Redesigning a Minibinder for a Shewanella Ead/Ea22-like Protein

The target is an Ead/Ea22-like family protein from Shewanella.

Target sequence: MNKTIPAFLIEMSKQMHEQDNRITAEPIWQVRCKRFRPTAQGYSDIFHILDTENDYGLVANSSSDIDINQQIVNYLDCDPDDLPIVLESWVDSECELTDGQEKIDYFLENFNTDFHELDGFDVLWVEEYEDIVKSAFLTEADANWFIQRKQHDYPKLYTYVVSMYLCPQMIELRNWIMSLTKAEVAA

Starting minibinder, 65 residues: MSELEKRLLKRIEEIGATKEFKLFYYYEQKYNPRPLSFAEYLLEFLRRLHPDEFDEFIEEEFRRR

Predicted starting complex, target first:
Amino acid sequence: MNKTIPAFLIEMSKQMHEQDNRITAEPIWQVRCKRFRPTAQGYSDIFHILDTENDYGLVANSSSDIDINQQIVNYLDCDPDDLPIVLESWVDSECELTDGQEKIDYFLENFNTDFHELDGFDVLWVEEYEDIVKSAFLTEADANWFIQRKQHDYPKLYTYVVSMYLCPQMIELRNWIMSLTKAEVAA
Amino acid sequence: MSELEKRLLKRIEEIGATKEFKLFYYYEQKYNPRPLSFAEYLLEFLRRLHPDEFDEFIEEEFRRR
């Protein structure tokens, strides 16, 4: 070991040799997650129903595997058999629909044109996007340490690899760090 | 409120987007673990959802300097 070289660089060198780079020759690692953000009508097929009278609570998410009627029942904590009555105020009074799902379908169809707030509920169009939470990790191990520390603040965090292609100074730096140790012979 | 924030809000009001902005802003404040500040979101809202108004606003701001 060279006594003039800091130990953390030796450890980084070992991590760079041991990590799986098979897709990318000179990887830079990021931590990302997927989130929803508001968008204009017509830009997405996904909507959220929000309770604007109770701190914008999420009543329903159209991309969920759970039926939207069941999501509303769960949020309101009502008897499922009473759902058509509970939703009666959500539909135009001239509408004589009696089935709860038909009332929800009417509500959602008409929201896109002239349908507005319904007694403290709003429909918000949302899109899924990939959020780059933290970038510029030289090793996956360092990115994983960040995930272990921050996962509780975010939706599922994951590592993502980007290439140093066209970044010659970073490539030279990475190559120099890797030269501080010898790779163990791969089998 | 800064003077820039006041001008951004005035622009949002002039285009009739105040309710849309409030709903979008509160959603982001509640569900984004790293929410933008009020000023940052005013700019992001215009840039992403009203880009022609954003471009006009930016041009006007350069003329004020």

All structures here are computed, and every effect on binding is inferred from those models rather than measured.

Round 1 puts phenylalanine in place of Tyr27, in the binder's second helix. The tyrosine lies against the target's strand residues Pro38, His48, Leu50, Leu124 and Val126, and hydrogen-bonds to His48. Modeling suggests that, upon this change, the binder loses much of its affinity, so the starting design remains the current lead.

Phenylalanine keeps Leu50 and Leu124 and reaches the target's Tyr56, but leaves Pro38, His48 and Val126. The binder's Tyr31 takes up a hydrogen bond to His48, while its Lys30 loses a salt bridge with the target's Asp55. The missing hydroxyl probably helped to seat the ring, and with it the surrounding helix.

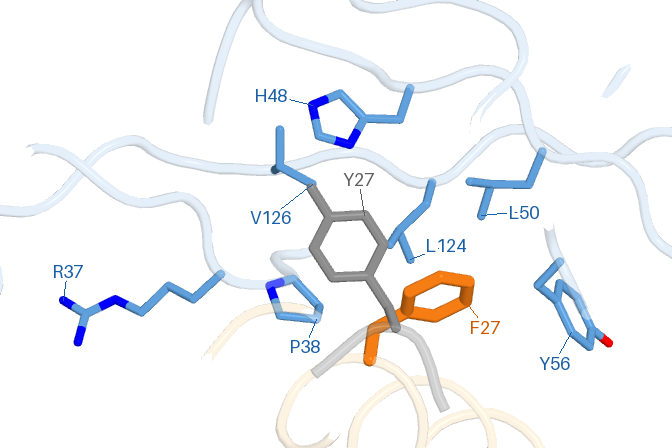
Phenylalanine (new, orange) replaces Tyr27 (old, gray) among target residues (blue) including Pro38, His48, Leu50 and Leu124. Dashes in these pictures mark polar contacts in a single prediction; some don't hold up in repeat predictions, and the text doesn't count them.

Round 2 puts glycine in place of Asn32, in the loop after the second helix. The asparagine rests against the target's Arg35 and hydrogen-bonds to it. If this change is applied, binding is predicted to go up, and the variant becomes the current lead.

Glycine only grazes Arg35. Elsewhere, the binder's Leu23 gains the target's Leu50 and its Leu49 gains Pro38, although its Phe24 slips off Thr39 and Leu124 and its Lys30 lies less closely against Asp55. Glycine permits backbone angles that other residues resist, so it may let the helices settle better, outweighing the lost hydrogen bond.

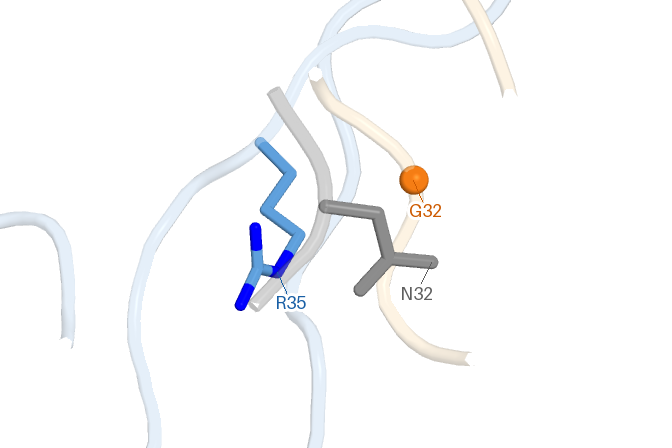
Glycine replaces Asn32 beside the target's Arg35.

Round 3 puts tyrosine in place of Lys19, in the second helix, and phenylalanine in place of Leu49, in the third. The lysine makes only glancing contact with the target's Asp122, and the leucine covers its Pro38 and Thr39. With both changes, the design is predicted to be about as tight a binder as the current lead, and neither is kept.

Tyr19 leans on Asp122 and hydrogen-bonds to it, while Phe49 keeps the leucine's partners and adds the target's Ala40. The binder's Arg48 also moves clear of the like charge on the target's Arg37. These contacts look favorable and do not explain the level result.

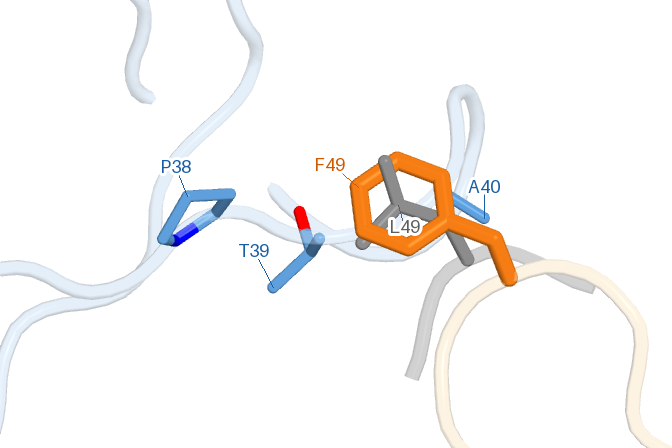
Phenylalanine replaces Leu49 near the target's Pro38, Thr39 and Ala40.

Round 4 puts leucine in place of Lys19, removing the positive charge that just brushes the target's Asp122. Set side by side, the variant and the current lead are predicted to bind about the same, so lysine stays.

Leucine finds no lasting partner on the target, and a backbone hydrogen bond appears between the binder's Arg48 and the target's Ala40. Since the lysine's charge can go without apparent cost, it probably contributes little.

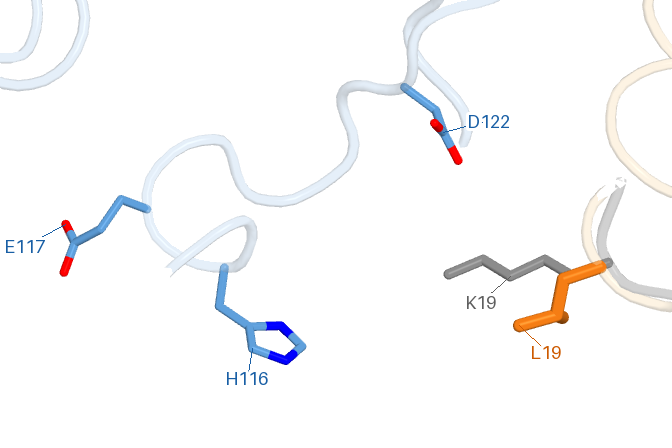
Leucine replaces Lys19 near the target's His116, Glu117 and Asp122.

Round 5 puts phenylalanine in place of Tyr31, at the end of the second helix, where the tyrosine hydrogen-bonds to the backbone of the target's Tyr56 and Leu58. Modeling suggests that the binder retains its affinity, and the current lead stands.

Phenylalanine cannot make those bonds, but it rests against Leu58, and a backbone hydrogen bond forms with the target's Arg35. The new contacts plausibly offset the old. The same loss of a hydroxyl thus has very different predicted costs at positions 27 and 31.

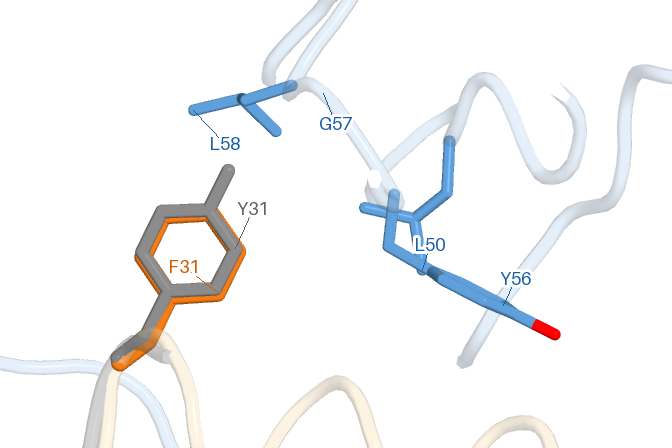
Phenylalanine replaces Tyr31 beside the target's Tyr56, Gly57 and Leu58.

Round 6 puts arginine in place of Lys19, the residue at the fringe of the target's Asp122. If this change is made, binding is expected to stay flat, and it is not carried forward.

Arginine, with its longer reach and broad charged tip, forms a salt bridge with Asp122. A likely reason this brings no benefit is that an ion pair at the edge of an interface must compete with water, which already satisfies both charges.

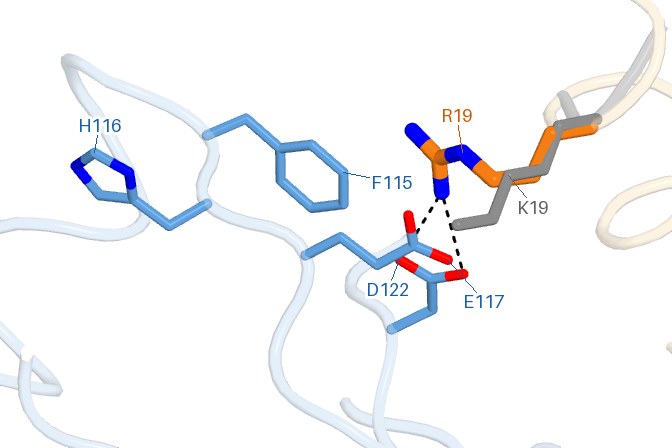
Arginine replaces Lys19 near the target's Phe115, His116, Glu117 and Asp122.

Round 7 puts tyrosine in place of Phe24, a second-helix residue that touches the target's Pro38. The resulting design is predicted to hold the target about as tightly as the current lead, which keeps its phenylalanine.

Tyrosine meets the same proline, and the binder's Arg48 gains a salt bridge with the target's Glu127. The added hydroxyl finds no partner on the target, which may be why it makes so little difference.

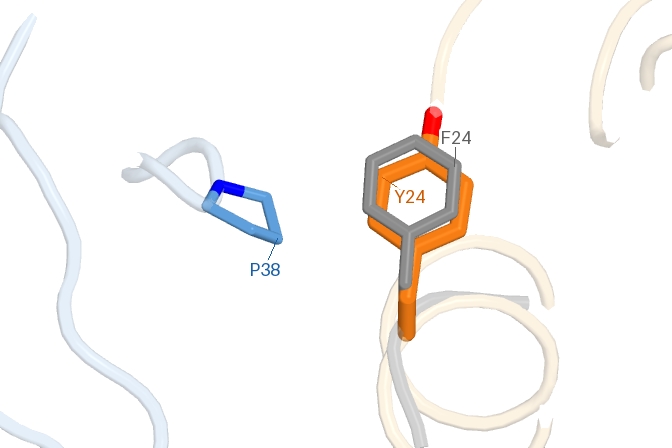
Tyrosine replaces Phe24 next to the target's Pro38.

Round 8 puts leucine in place of Tyr26, which lies in the second helix against the target's Tyr56. Between the variant and the current lead, the variant is predicted to bind more weakly, and it is set aside.

Leucine still touches Tyr56, but the binder's Leu23, a helical turn away, loses the target's Leu50. The cost may therefore come from disturbed packing next door, rather than from the loss of the ring itself.

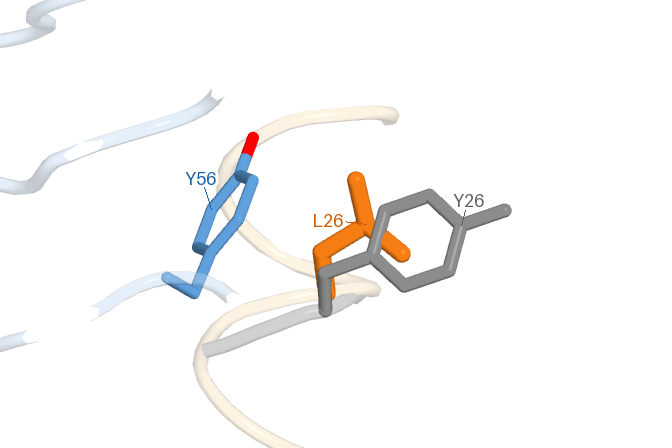
Leucine replaces Tyr26 against the target's Tyr56.

Round 9 puts tyrosine in place of Lys19, this time as the only change, again where the lysine skims the target's Asp122. Modeling suggests that affinity is essentially unaltered, so the current lead is retained.

The tyrosine hydrogen-bonds to Asp122 and lies against both it and the target's His116. Charged, aliphatic and aromatic side chains have now fared alike at position 19, suggesting that it is too peripheral for its contacts to matter much.

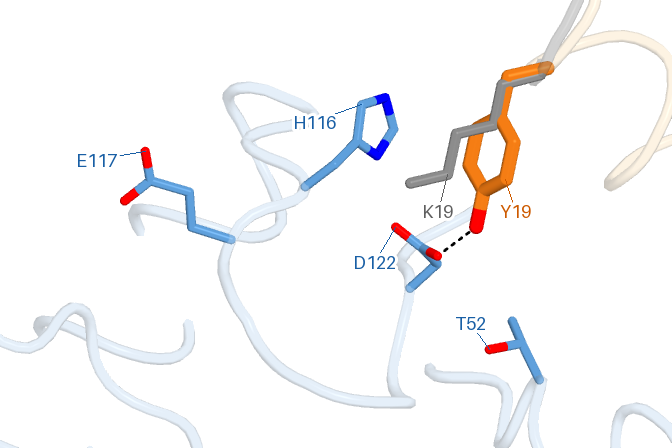
Tyrosine replaces Lys19 near the target's Thr52, His116, Glu117 and Asp122.

Round 10 puts alanine in place of Phe24 and asparagine in place of Tyr26. The two rings touch the target's Pro38 and Tyr56, respectively. If both changes are applied, binding is predicted to go up, and this variant, which also carries Gly32, becomes the current lead.

The smaller residues keep the same partners, and the binder's Tyr27 now also reaches the target's Phe36. The binder's Arg48 trades a hydrogen bond to the backbone of Pro38 for a salt bridge with the target's Glu127, although that bridge came without benefit in round 7. Removing bulk near Tyr27 may let it fit more fully. Neither change is tested alone, so the credit belongs to the pair.

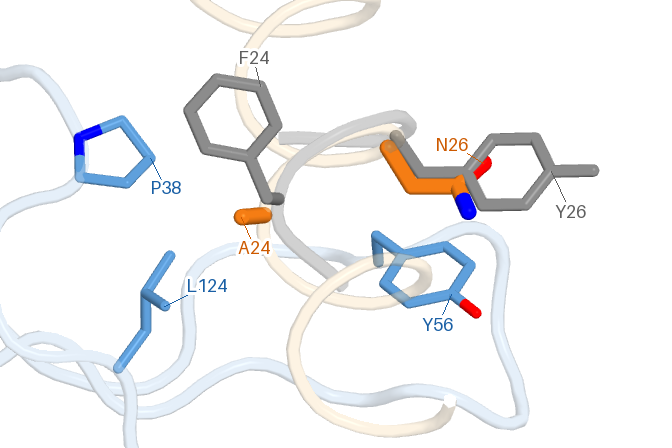
Alanine replaces Phe24 and asparagine replaces Tyr26, shown with the target's Pro38, Tyr56 and Leu124.

Round 11 puts valine in place of Leu23 and aspartate in place of Ala24. The leucine reaches from the second helix to the target's Leu50, Tyr56, Asp122 and Leu124, and the alanine touches its Pro38. The resulting design is predicted to be a far looser binder than the current lead, and both changes are dropped.

The shorter valine retains only Leu124, and aspartate sets a charge against the nonpolar ring of Pro38. The binder's Leu49 loses that proline, and its Arg48 gives up Glu127 and returns to the Pro38 backbone. Either the thinner hydrophobic packing or the poorly placed charge could be responsible, and valine and aspartate are both weak helix formers.

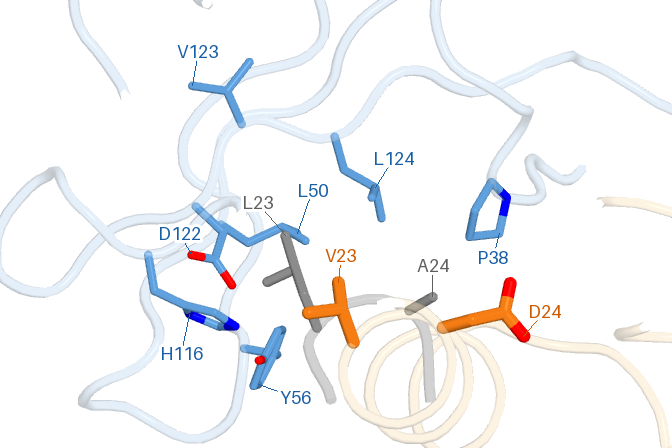
Valine replaces Leu23 and aspartate replaces Ala24 near the target's Pro38, Leu50, Tyr56, Asp122 and Leu124.

Round 12 puts glutamine in place of Leu42, a third-helix residue with no persistent contact with the target. Compared directly, the variant and the current lead are predicted to bind about equally, and leucine stays.

Glutamine does not engage the target either, which probably accounts for the result. The binder's Glu28 loses touch with the target's Pro38 at no evident cost.

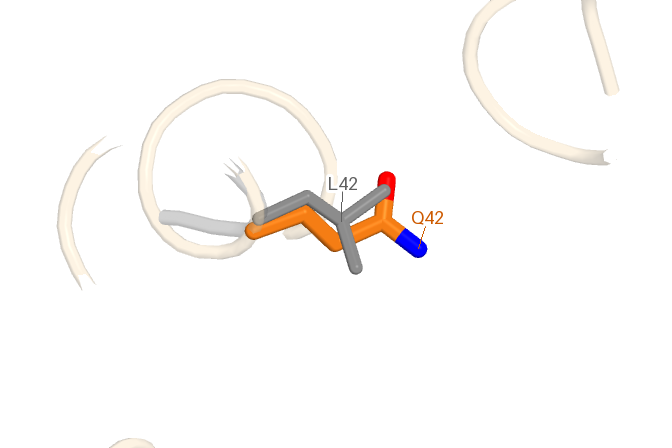
Glutamine replaces Leu42, with no target residue close enough to be drawn.

Round 13 puts methionine in place of Tyr27 and asparagine in place of Glu28. The tyrosine now contacts the target's Phe36, Pro38, His48, Leu50, Leu124 and Val126, with its hydrogen bond to His48, while the glutamate touches Pro38. Modeling suggests that the binder loses a great deal of affinity, so the current lead is unchanged.

Methionine preserves the hydrophobic contacts but loses His48 entirely, and Asn28 has no stable partner. The effects cannot be separated, but round 1 points to the loss of tyrosine as the likelier cause. A nonpolar side chain alone seems insufficient here.

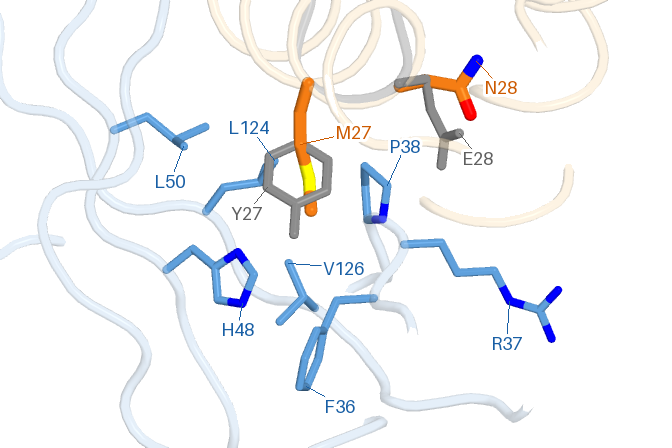
Methionine replaces Tyr27 and asparagine replaces Glu28 near the target's Phe36, Pro38, His48, Leu50 and Val126.

Round 14 puts methionine in place of Asn26, which sits against the target's Tyr56. If this change is applied, binding is expected to stay flat, and asparagine is kept.

Methionine touches the same tyrosine, and the other contacts hold. A small polar residue and a flexible nonpolar one serve equally, so the setback with leucine may reflect its branched shape or the Phe24 then present. Contact with Tyr56, which all of them make, does not explain the difference.

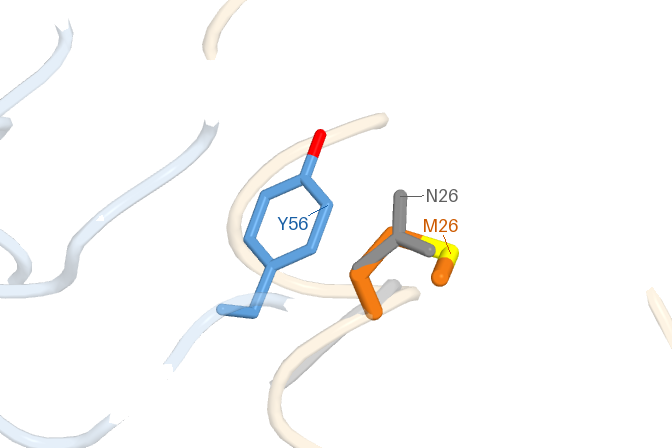
Methionine replaces Asn26 against the target's Tyr56.

Round 15 puts isoleucine in place of Tyr27 and glutamine in place of Glu28. The tyrosine occupies the target's hydrophobic patch and hydrogen-bonds to its His48, and the glutamate borders its Pro38. This design is predicted to be a much looser binder than the current lead and is not adopted.

The modeling cannot place the binder reliably on the target, so no new contacts can be described. Isoleucine is short, branched and unable to hydrogen-bond through its side chain, making it a plausible cause, though the glutamine may contribute.

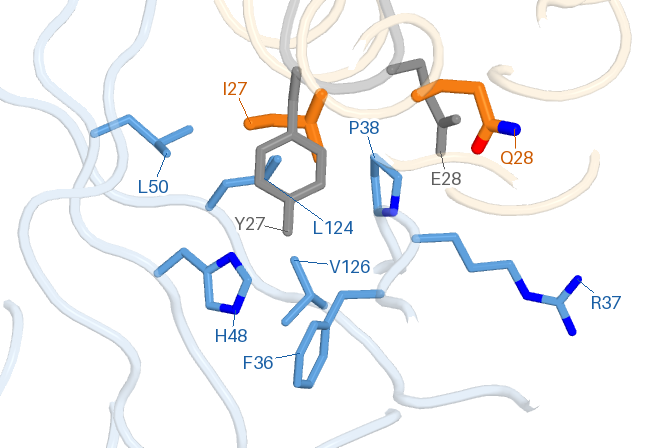
Isoleucine replaces Tyr27 and glutamine replaces Glu28, shown with the target's Phe36, Pro38, His48, Leu50 and Leu124.

The best design overall is the lead from round 10, carrying Ala24, Asn26 and Gly32. Its interface is modeled with confidence, and it is predicted to bind far better than the starting design.

Final sequence: MSELEKRLLKRIEEIGATKEFKLAYNYEQKYGPRPLSFAEYLLEFLRRLHPDEFDEFIEEEFRRR

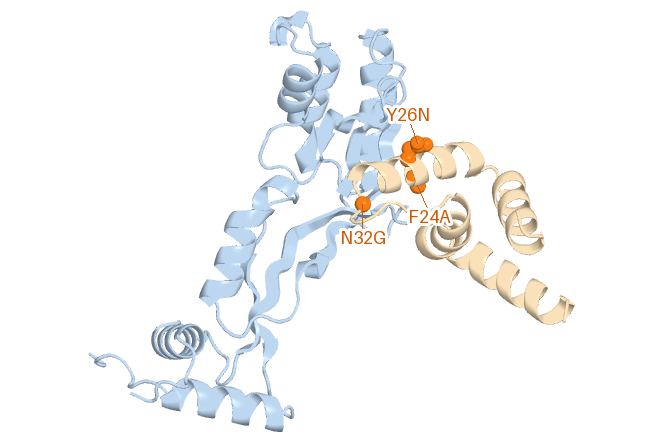
The whole final complex, with the target pale blue, the binder pale orange and the changes at positions 24, 26 and 32 as orange spheres.

For this target, the predictions favor a helix that presents tyrosine at binder position 27, covering the hydrophobic strand surface and hydrogen-bonding to the target's His48. They appear to favor leucine at position 23, long enough to span the target's Leu50, Tyr56 and Leu124. Around these anchors, they favor alanine at 24 together with asparagine or methionine at 26, and glycine in the loop at 32.

Position 31 accepts tyrosine or phenylalanine beside the target's Leu58. The binder's Lys30 and Arg48 pair with the target's Asp55 and Glu127, and its Leu49 covers Pro38 and Thr39, though none of these is tested alone. Position 19 tolerates varied side chains, and extra contacts there bring no predicted gain.

The predictions argue most strongly against replacing Tyr27, even with phenylalanine, and against combining a shorter residue at 23 with a negative charge at 24. They also disfavor leucine at 26, at least alongside Phe24. Overall, they favor a well-seated tyrosine and leucine with modest side chains around them, rather than more contacts at the rim.